# A minibinder and its site on a helix-turn-helix protein

The target was a helix-turn-helix domain-containing protein from Actinomycetes, possibly a single domain of it, with this sequence: MKELTEAYRGGATLKELARRYGLHRSTVDRHLERAGVHKRPMVKMTPARVAEARKPYEQGWSTARIGRELYVDASTVCKTLKRAGVQMRPPVA

The starting design was a minibinder of 92 residues: PSAKEKMLAVLEEQLAIKMPEPTRPAIERNFDYVIAEFLDLLEEIGDEKFEEQIGDEFNDFVDALDASDDPNQIWKDFINYLKALKKLVEAV

Predicted starting complex, target first:
Amino acid sequence: MKELTEAYRGGATLKELARRYGLHRSTVDRHLERAGVHKRPMVKMTPARVAEARKPYEQGWSTARIGRELYVDASTVCKTLKRAGVQMRPPVA
Amino acid sequence: PSAKEKMLAVLEEQLAIKMPEPTRPAIERNFDYVIAEFLDLLEEIGDEKFEEQIGDEFNDFVDALDASDDPNQIWKDFINYLKALKKLVEAV
Repeated sequence: MKELTEAYRGGATLKELARRYGLHRSTVDRHLERAGVHKRPMVKMTPARVAEARKPYEQGWSTARIGRELYVDASTVCKTLKRAGVQMRPPVA
Repeated sequence: PSAKEKMLAVLEEQLAIKMPEPTRPAIERNFDYVIAEFLDLLEEIGDEKFEEQIGDEFNDFVDALDASDDPNQIWKDFINYLKALKKLVEAV
């Protein structure tokens, strides 16, 4: 984690760090936050971005897949959809 | 039941599922379900450090999904992920 923190402070982007270390961008975000490094601003989920998550989800996409396409955590996608009133799918029994 | 007990119930339910021929879509559907059930319970508990730890586990499993195309490997990783969540829940 020291190496990741030092690279970010040296100007590496979150996308570059994710690629370099084989991590999801949101995992990089969390490691930096835990180290006390303030991230550069991330894009918030606007109403238009909510619609961008809702359609693929209703078409059968997982939140992990949607998150990859929108560059946000799966849990953020899931939270956003729940807050928008989308009924989340039951598990496969 | 408490939020902790509800989380444990979700995890025990998931650990009891038998999937002799796992598929990526089925695993991802169950992953989404666990997240969806946990989000309100995390808010109810309100422990910021615990929420961060749980979120790290969510992201670690997404990395596992991206790292392999073998459904049997992904299933093993999912089971380990559920066990890791269970340890965190038991400790809060």

Let's begin with the site. The target's helices presented Thr63, Ala74, Ser75 and Cys78, along with the positively charged Arg68, Lys79 and Lys82. Its loops added Ser62 and a tail running from Met88 to Ala93. The binder met this surface mainly with helix 2, assisted by helix 3.

All the structures and binding effects here were computed rather than measured, and they may be mistaken. A script made each variant by swapping residues in the best design so far, which I'll call the template.

## Around the contact face

If L41E + K87A were made, the prediction ran, binding to the target would probably be severely compromised. Neither the binder's Leu41, in helix 2, nor its Lys87, in helix 4, had a steady target contact, and the variant could not be placed on the target with confidence. The contacts did not explain the loss, though trading a leucine for a charged residue may have unsettled the binder's own fold.

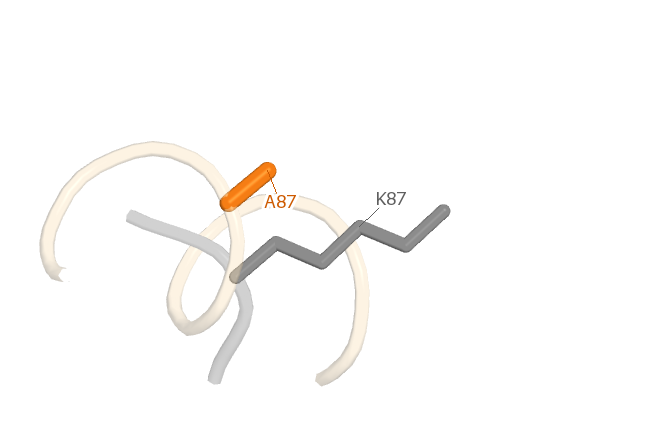
The K87A swap is laid onto the template's pose with no target residue near enough to draw; in close-ups, old side chains are gray, new ones orange and target residues blue. Throughout, dashed lines are the polar contacts of just the one model drawn; the description keeps to bonds found in a majority of the models.

For this binder, N59R was predicted to hinder binding greatly. Asn59, in its helix 3, had only grazed the target's Ser26 and Asp73, yet with arginine there no reliable complex emerged. This swap came alone, so we can assign the loss to it. Perhaps a long, positive side chain fitted poorly beside a target already rich in positive charge.

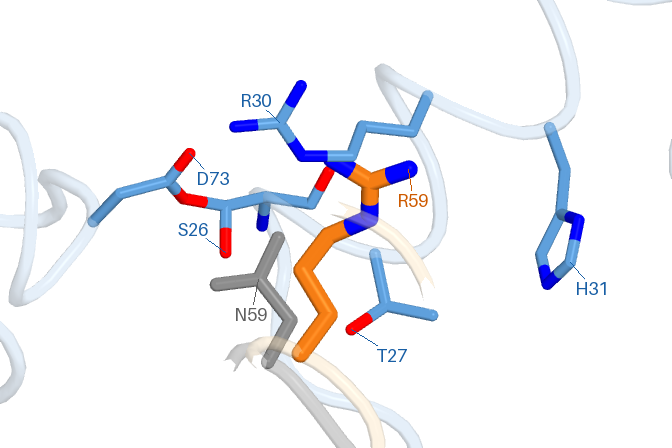
The N59R swap is overlaid on the template's pose near the target's Ser26, Arg30 and Asp73.

R29Q + E57Q + L82A on the binder sent computed binding down against the template. In helix 2, the binder's Arg29 had hydrogen-bonded to the backbone of the target's Pro90 and rested on Val92, while lying close to the like charge of Arg89. Binder residues Glu57 and Leu82, in helices 3 and 4, had no lasting target contact. The variant's placement was uncertain, so any relief of repulsion could not be separated from a possible cost of shrinking the leucine.

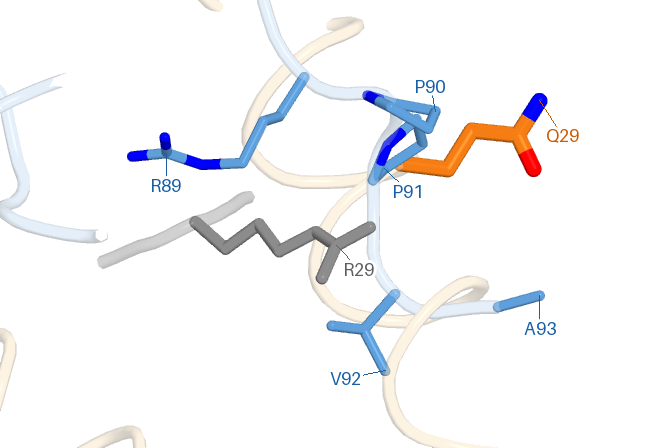
The R29Q swap is laid onto the template's pose beside target residues Arg89 through Ala93.

The status of A26S + D40Y was a sharply diminished predicted affinity. Both swaps lay in binder helix 2, where Ala26 had brushed the target's Val92 and Asp40 had formed a salt bridge with the target's Lys82. The variant found no convincing pose. Tyrosine cannot supply that negative charge, which made the lost bridge my first suspect, although neither swap was tested alone.

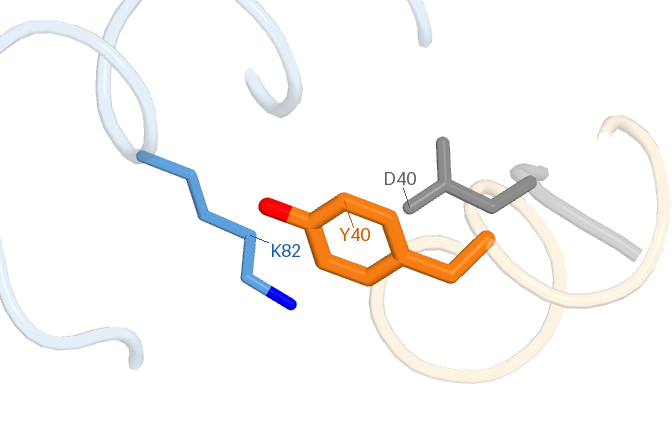
The D40Y swap appears with the target's Lys82.

The E28N + N30E + L39M variant, modelled in complex with the target, was seemingly a far weaker binder. In binder helix 2, Glu28 had hydrogen-bonded to the target's Ser62, and Asn30 had met the target's Pro91 and bonded to the backbone of its Val92. The binder's Leu39 had lain against the target's Cys78 and Lys79. Each swap altered a working contact, and without a dependable pose I can't say which mattered most.

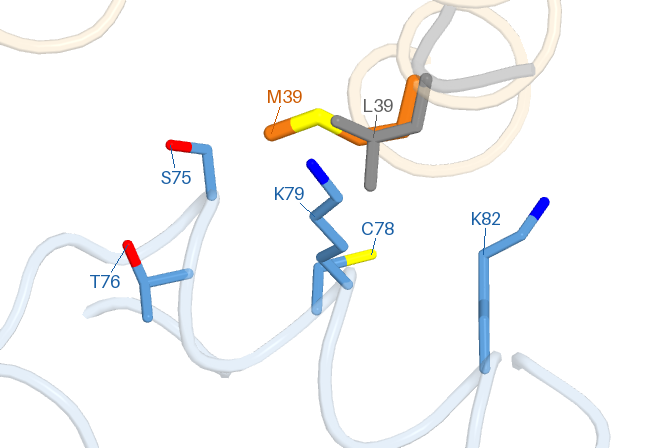
The L39M swap is superimposed on the template's pose near the target's Cys78, Lys79 and Lys82.

E28K + D56R + D60T gave a much worse binder in the prediction. The binder's Glu28 had been a partner of the target's Ser62, whereas Asp56 and Asp60 in binder helix 3 had no steady partners. No trustworthy pose resulted. Together the swaps removed three negative charges and added two positive ones, plausibly a poor match for this basic site.

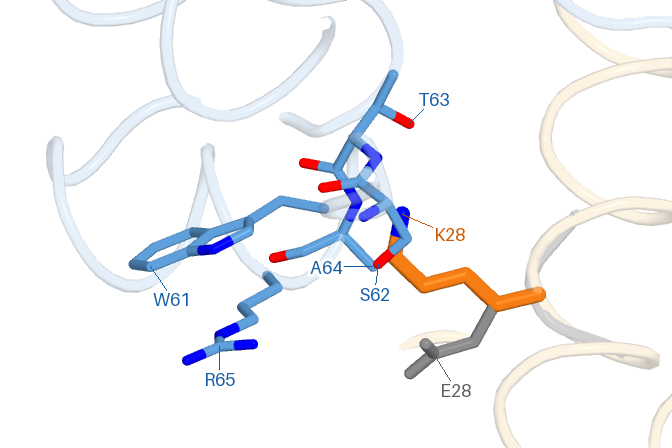
The E28K swap is laid onto the template's pose beside the target's Ser62, Thr63 and Arg65.

If A26W + D56Q + D60E were made, binding would be expected to suffer. The binder's Ala26 had only skimmed the target's Val92, and the two helix 3 aspartates had held no regular contact. Tryptophan might have been too bulky at that edge, but the complex was too uncertain to show it. The starting design remained the template.

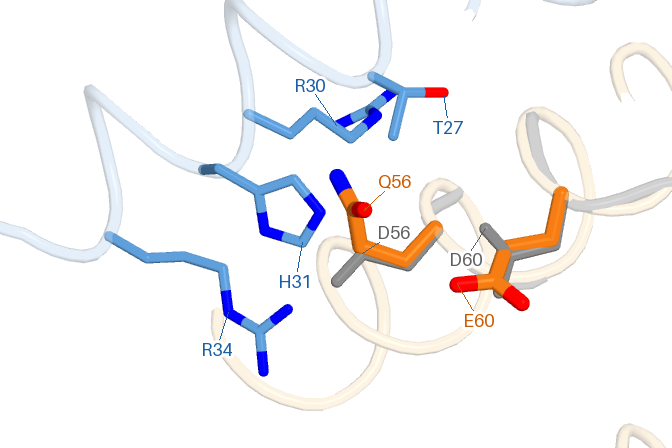
The D56Q + D60E swaps are overlaid on the template's pose with the target's Thr27, Arg30, His31 and Arg34.

## The target's tail and the patch beside Met88

For this binder, E13M + R29Q + G55L was predicted to help binding greatly. In binder helix 1, Glu13 had lacked a steady contact, but Met13 settled against the target's Pro91. The binder's Gln29 kept the hydrogen bond to the backbone of the target's Pro90 and packed against Arg89, where arginine had brought like charges together. Leu55, replacing an unengaged glycine in binder helix 3, just reached the target's Ser75.

The pose shifted too. The binder's loop residues Ile17 and Met19 came onto the target's Ala93, while the backbone of its Ala36 lost a hydrogen bond to the target's Lys82. I would infer a benefit from less repulsion and more nonpolar cover for the tail. No single swap earned the credit, and R29Q had already appeared in a losing combination. All three were carried forward as the new template.

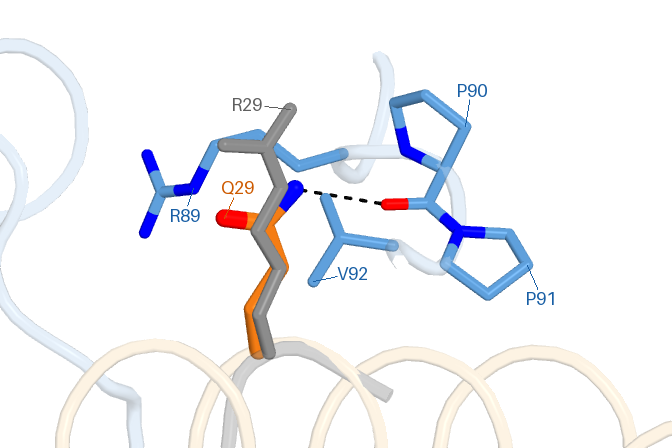
The R29Q swap is shown with the target's Arg89, Pro90, Pro91 and Val92.

A36G on the binder moved computed binding up against that template. Ala36, in helix 2, had pressed on the target's Met88, whereas glycine made only glancing contact with the target's Cys78, Lys82 and Met88. The binder's Phe58 also left the target's Ser75. Those losses did not explain a gain, though the helix may have sat more comfortably without the methyl group. Gly36 joined the template.

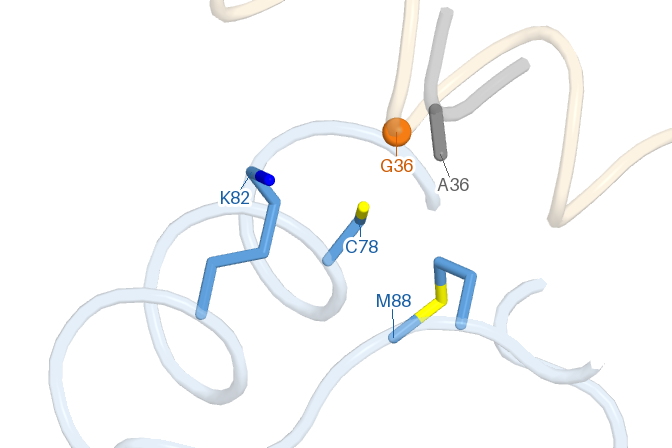
The A36G swap appears among the target's Cys78, Lys82 and Met88.

As for G36A + D47N, predicted affinity was roughly retained from the template. The binder's restored Ala36 leaned on the target's Met88 and made a backbone hydrogen bond to Lys82, and the binder's Phe58 returned to the target's Ser75. Position 47, in a binder loop, had no steady contact either way. Reversing the previous swap thus carried no clear cost in this company, which tempered the case for glycine. The template stayed as it was.

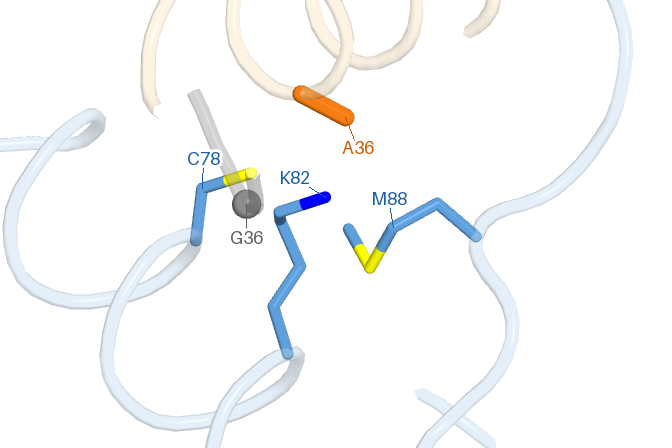
The G36A swap is drawn with the target's Cys78, Lys82 and Met88.

## Behind the interface and along its rim

The N80D + Y81L variant, modelled with the target, was seemingly a stronger binder. Both positions sat in binder helix 4, and neither engaged the target steadily before or after. The contacts offered no explanation, although an effect on the binder's own packing or overall charge was conceivable. Both swaps entered the template.

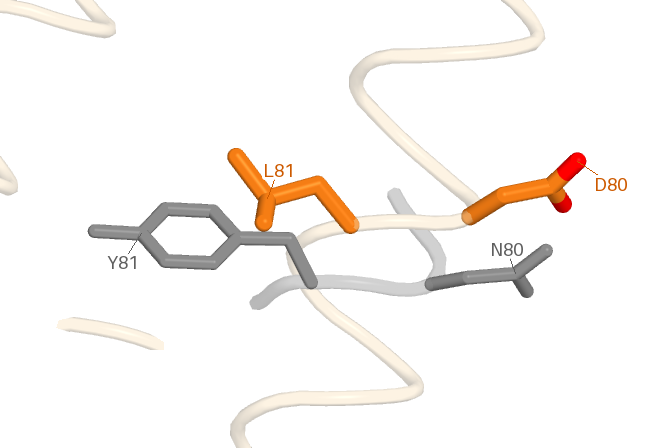
The N80D + Y81L swaps are shown with no target residue close enough to draw.

K18N + E51L brought essentially no change in predicted binding. At binder loop position 18, asparagine brushed the target's Ala93 just as lysine had, and position 51 in helix 3 remained unengaged. Such peripheral positions apparently tolerated quite different chemistry. Neither swap was kept.

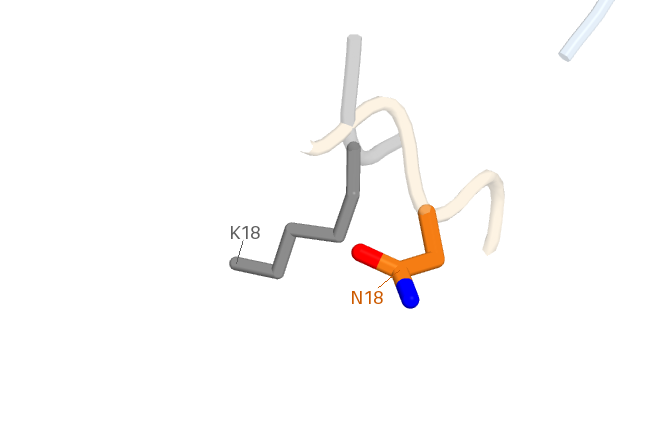
The K18N swap is shown with no target residue within drawing distance.

## Helices 2 and 3 across the site

If G36I + D66Q were made, binding would probably be badly compromised, according to the model. The binder's Ile36 packed against the target's Cys78, Lys82 and Met88, which glycine had scarcely touched. In binder helix 3, Gln66 still met the target's Arg68, but with a hydrogen bond and packing in place of aspartate's salt bridge.

Elsewhere, binder residues Ala26 and Asn30 gained packing against the target's Val92, while binder residues Met13, Ile17 and Asp32 lost theirs against the target's Pro91, Ala93 and Ser62, respectively. Isoleucine may have acted as a wedge, the lost charge pair may have mattered, or both. Notice that fuller contact at one spot came with losses at others. The variant was set aside.

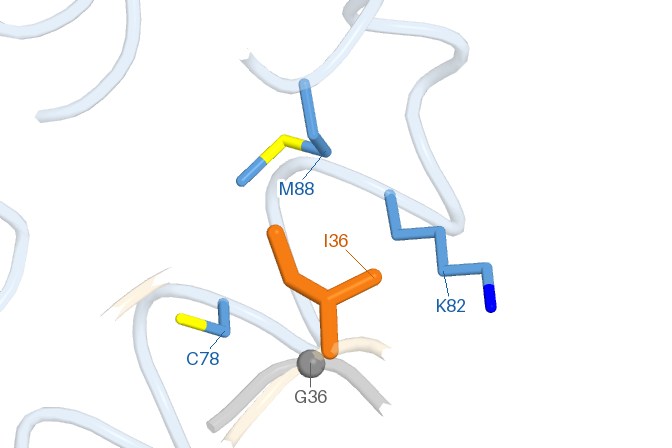
The G36I swap is shown beside the target's Cys78, Lys82 and Met88.

For this binder, L39E + D56Y was computed to hinder binding severely. The binder's Leu39 had covered the target's Cys78 and Lys79, while its Asp56 lightly touched the target's Ser26 in this template. The variant could not be positioned reliably. Leucine suits a cysteine and the hydrocarbon stem of a lysine, so burying a carboxylate there was a likely cost, even with positive charges nearby. The tyrosine could also have contributed.

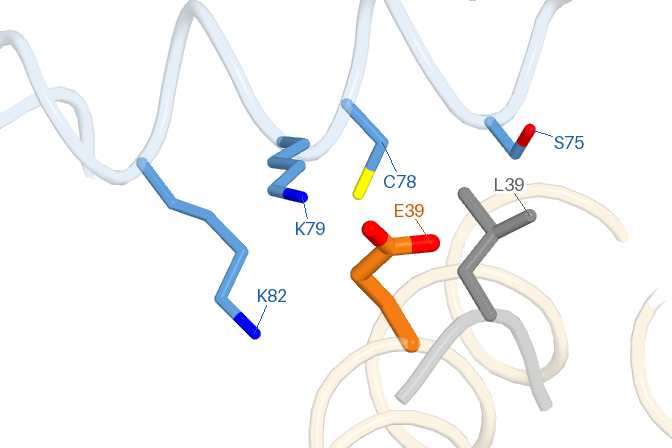
The L39E swap appears with the target's Ser75, Cys78, Lys79 and Lys82.

Y33M + V62K + D63E on the binder took predicted binding far below the template's. Tyr33 in binder helix 2 had lain against the target's Pro91. In binder helix 3, Val62 had rested on the target's Ala64, and Asp63 had no consistent partner. With no credible pose to inspect, I can only suggest two costs: losing an aromatic ring against proline, and putting a long, charged lysine into a small nonpolar contact.

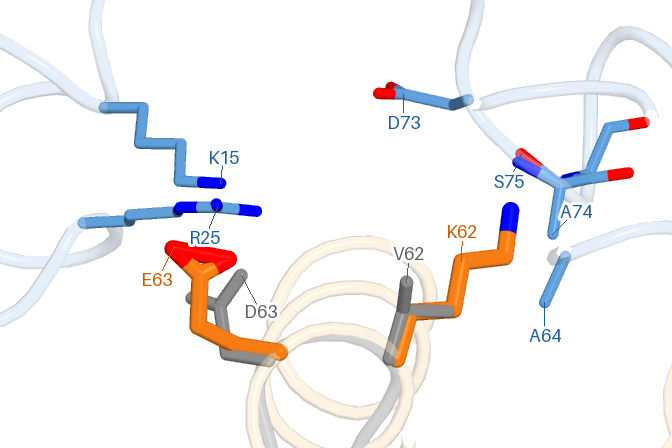
The V62K + D63E swaps are laid onto the template's pose near the target's Arg25, Ala64, Asp73 and Ala74.

The status of I35T + K49R was a modelled affinity about level with the template's. In binder helix 2, Thr35 sat against the target's Ser75 and Cys78 as isoleucine had, and position 49 in helix 3 made no steady contact with either side chain. Threonine shares isoleucine's branching near the backbone, which may have preserved the fit. The template was left unchanged.

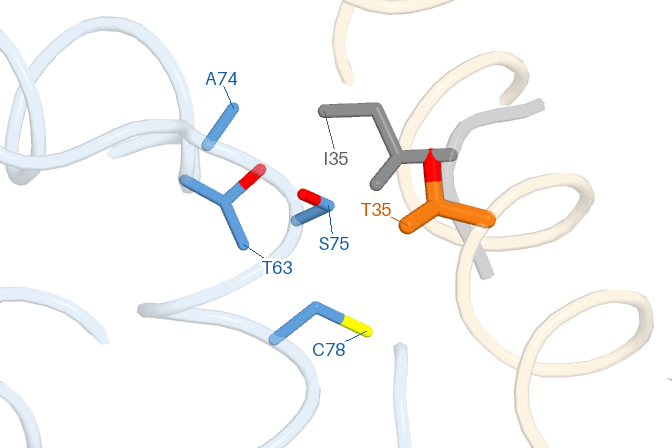
The I35T swap is drawn with the target's Thr63, Ala74, Ser75 and Cys78.

The Y33D + E52P variant, modelled alongside the target, was seemingly a much weaker binder. It gave up the ring that the binder's Tyr33 had laid on the target's Pro91, and its position on the target was unresolved. The binder's Glu52 had no regular target contact, but proline could have disrupted helix 3. Both variants that replaced Tyr33 fared very poorly, though each carried other plausible culprits.

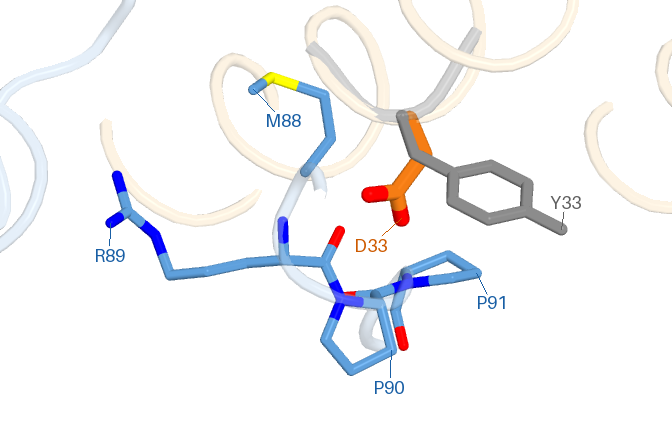
The Y33D swap is overlaid on the template's pose beside the target's Met88, Arg89, Pro90 and Pro91.

Q29R + G36A made for a worse binder, by prediction. The binder's Arg29 kept the bond to the backbone of the target's Pro90 and reached Val92, but again put positive charge beside Arg89. The binder's Ala36 regained its seat on the target's Met88.

The pose moved, bringing the binder's Arg24 near the target's Arg68, another pairing of like charges. Binder residues Met13, Ile17 and Val62 came away from the target's Pro91, Ala93 and Ala64, respectively. Because G36A had been tolerated alongside D47N, arginine was the likelier cause, though it was not isolated. Neither swap was adopted.

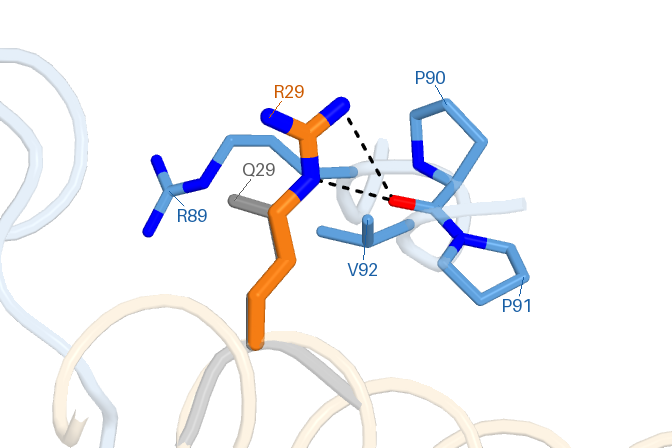
The Q29R swap is shown with the template laid onto the new pose, beside the target's Arg89, Pro90, Pro91 and Val92.

## The whole interface

The best design overall carried E13M + R29Q + A36G + G55L + N80D + Y81L. It had a confidently modelled interface and was predicted to bind far better than the starting design.

Here is its sequence: PSAKEKMLAVLEMQLAIKMPEPTRPAIEQNFDYVIGEFLDLLEEIGDEKFEEQILDEFNDFVDALDASDDPNQIWKDFIDLLKALKKLVEAV

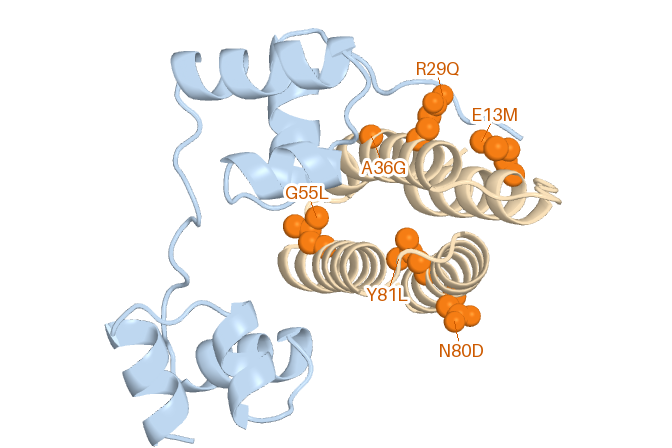
The whole final complex shows the target in pale blue and the binder in pale orange, with side chains that differ from the start as orange spheres.

So what did this target want from a binder? Most swaps came in groups, so the lessons for individual positions are inferences. Along the target's tail, the predictions favored nonpolar cover: the binder's Met13 and aromatic Tyr33 on the target's Pro91, and the binder's Ile17 and Met19 on the target's Ala93. Neutral amides at binder positions 29 and 30 supplied hydrogen bonds to the tail's backbone.

Across the rest of the site, they favored keeping the binder's hydrophobic Leu39 against the target's Cys78 and Lys79, and its Val62 against the target's Ala64. Binder position 35 accepted a branched isoleucine or threonine, and position 36 did best small, as glycine or possibly alanine. Acidic side chains completed the interface, with the binder's Glu28 and Asp32 hydrogen-bonding to the target's Ser62 and Thr63, and the binder's Asp40 and Asp66 pairing with the target's Lys82 and Arg68.

The predictions went against variants that gave up those salt bridges, removed the ring at binder position 33, added bulk at 36 or put a charge at 39. They also favored keeping positive side chains away from binder positions 28, 29, 59 and 62, which faced a target with plenty of positive charge of its own.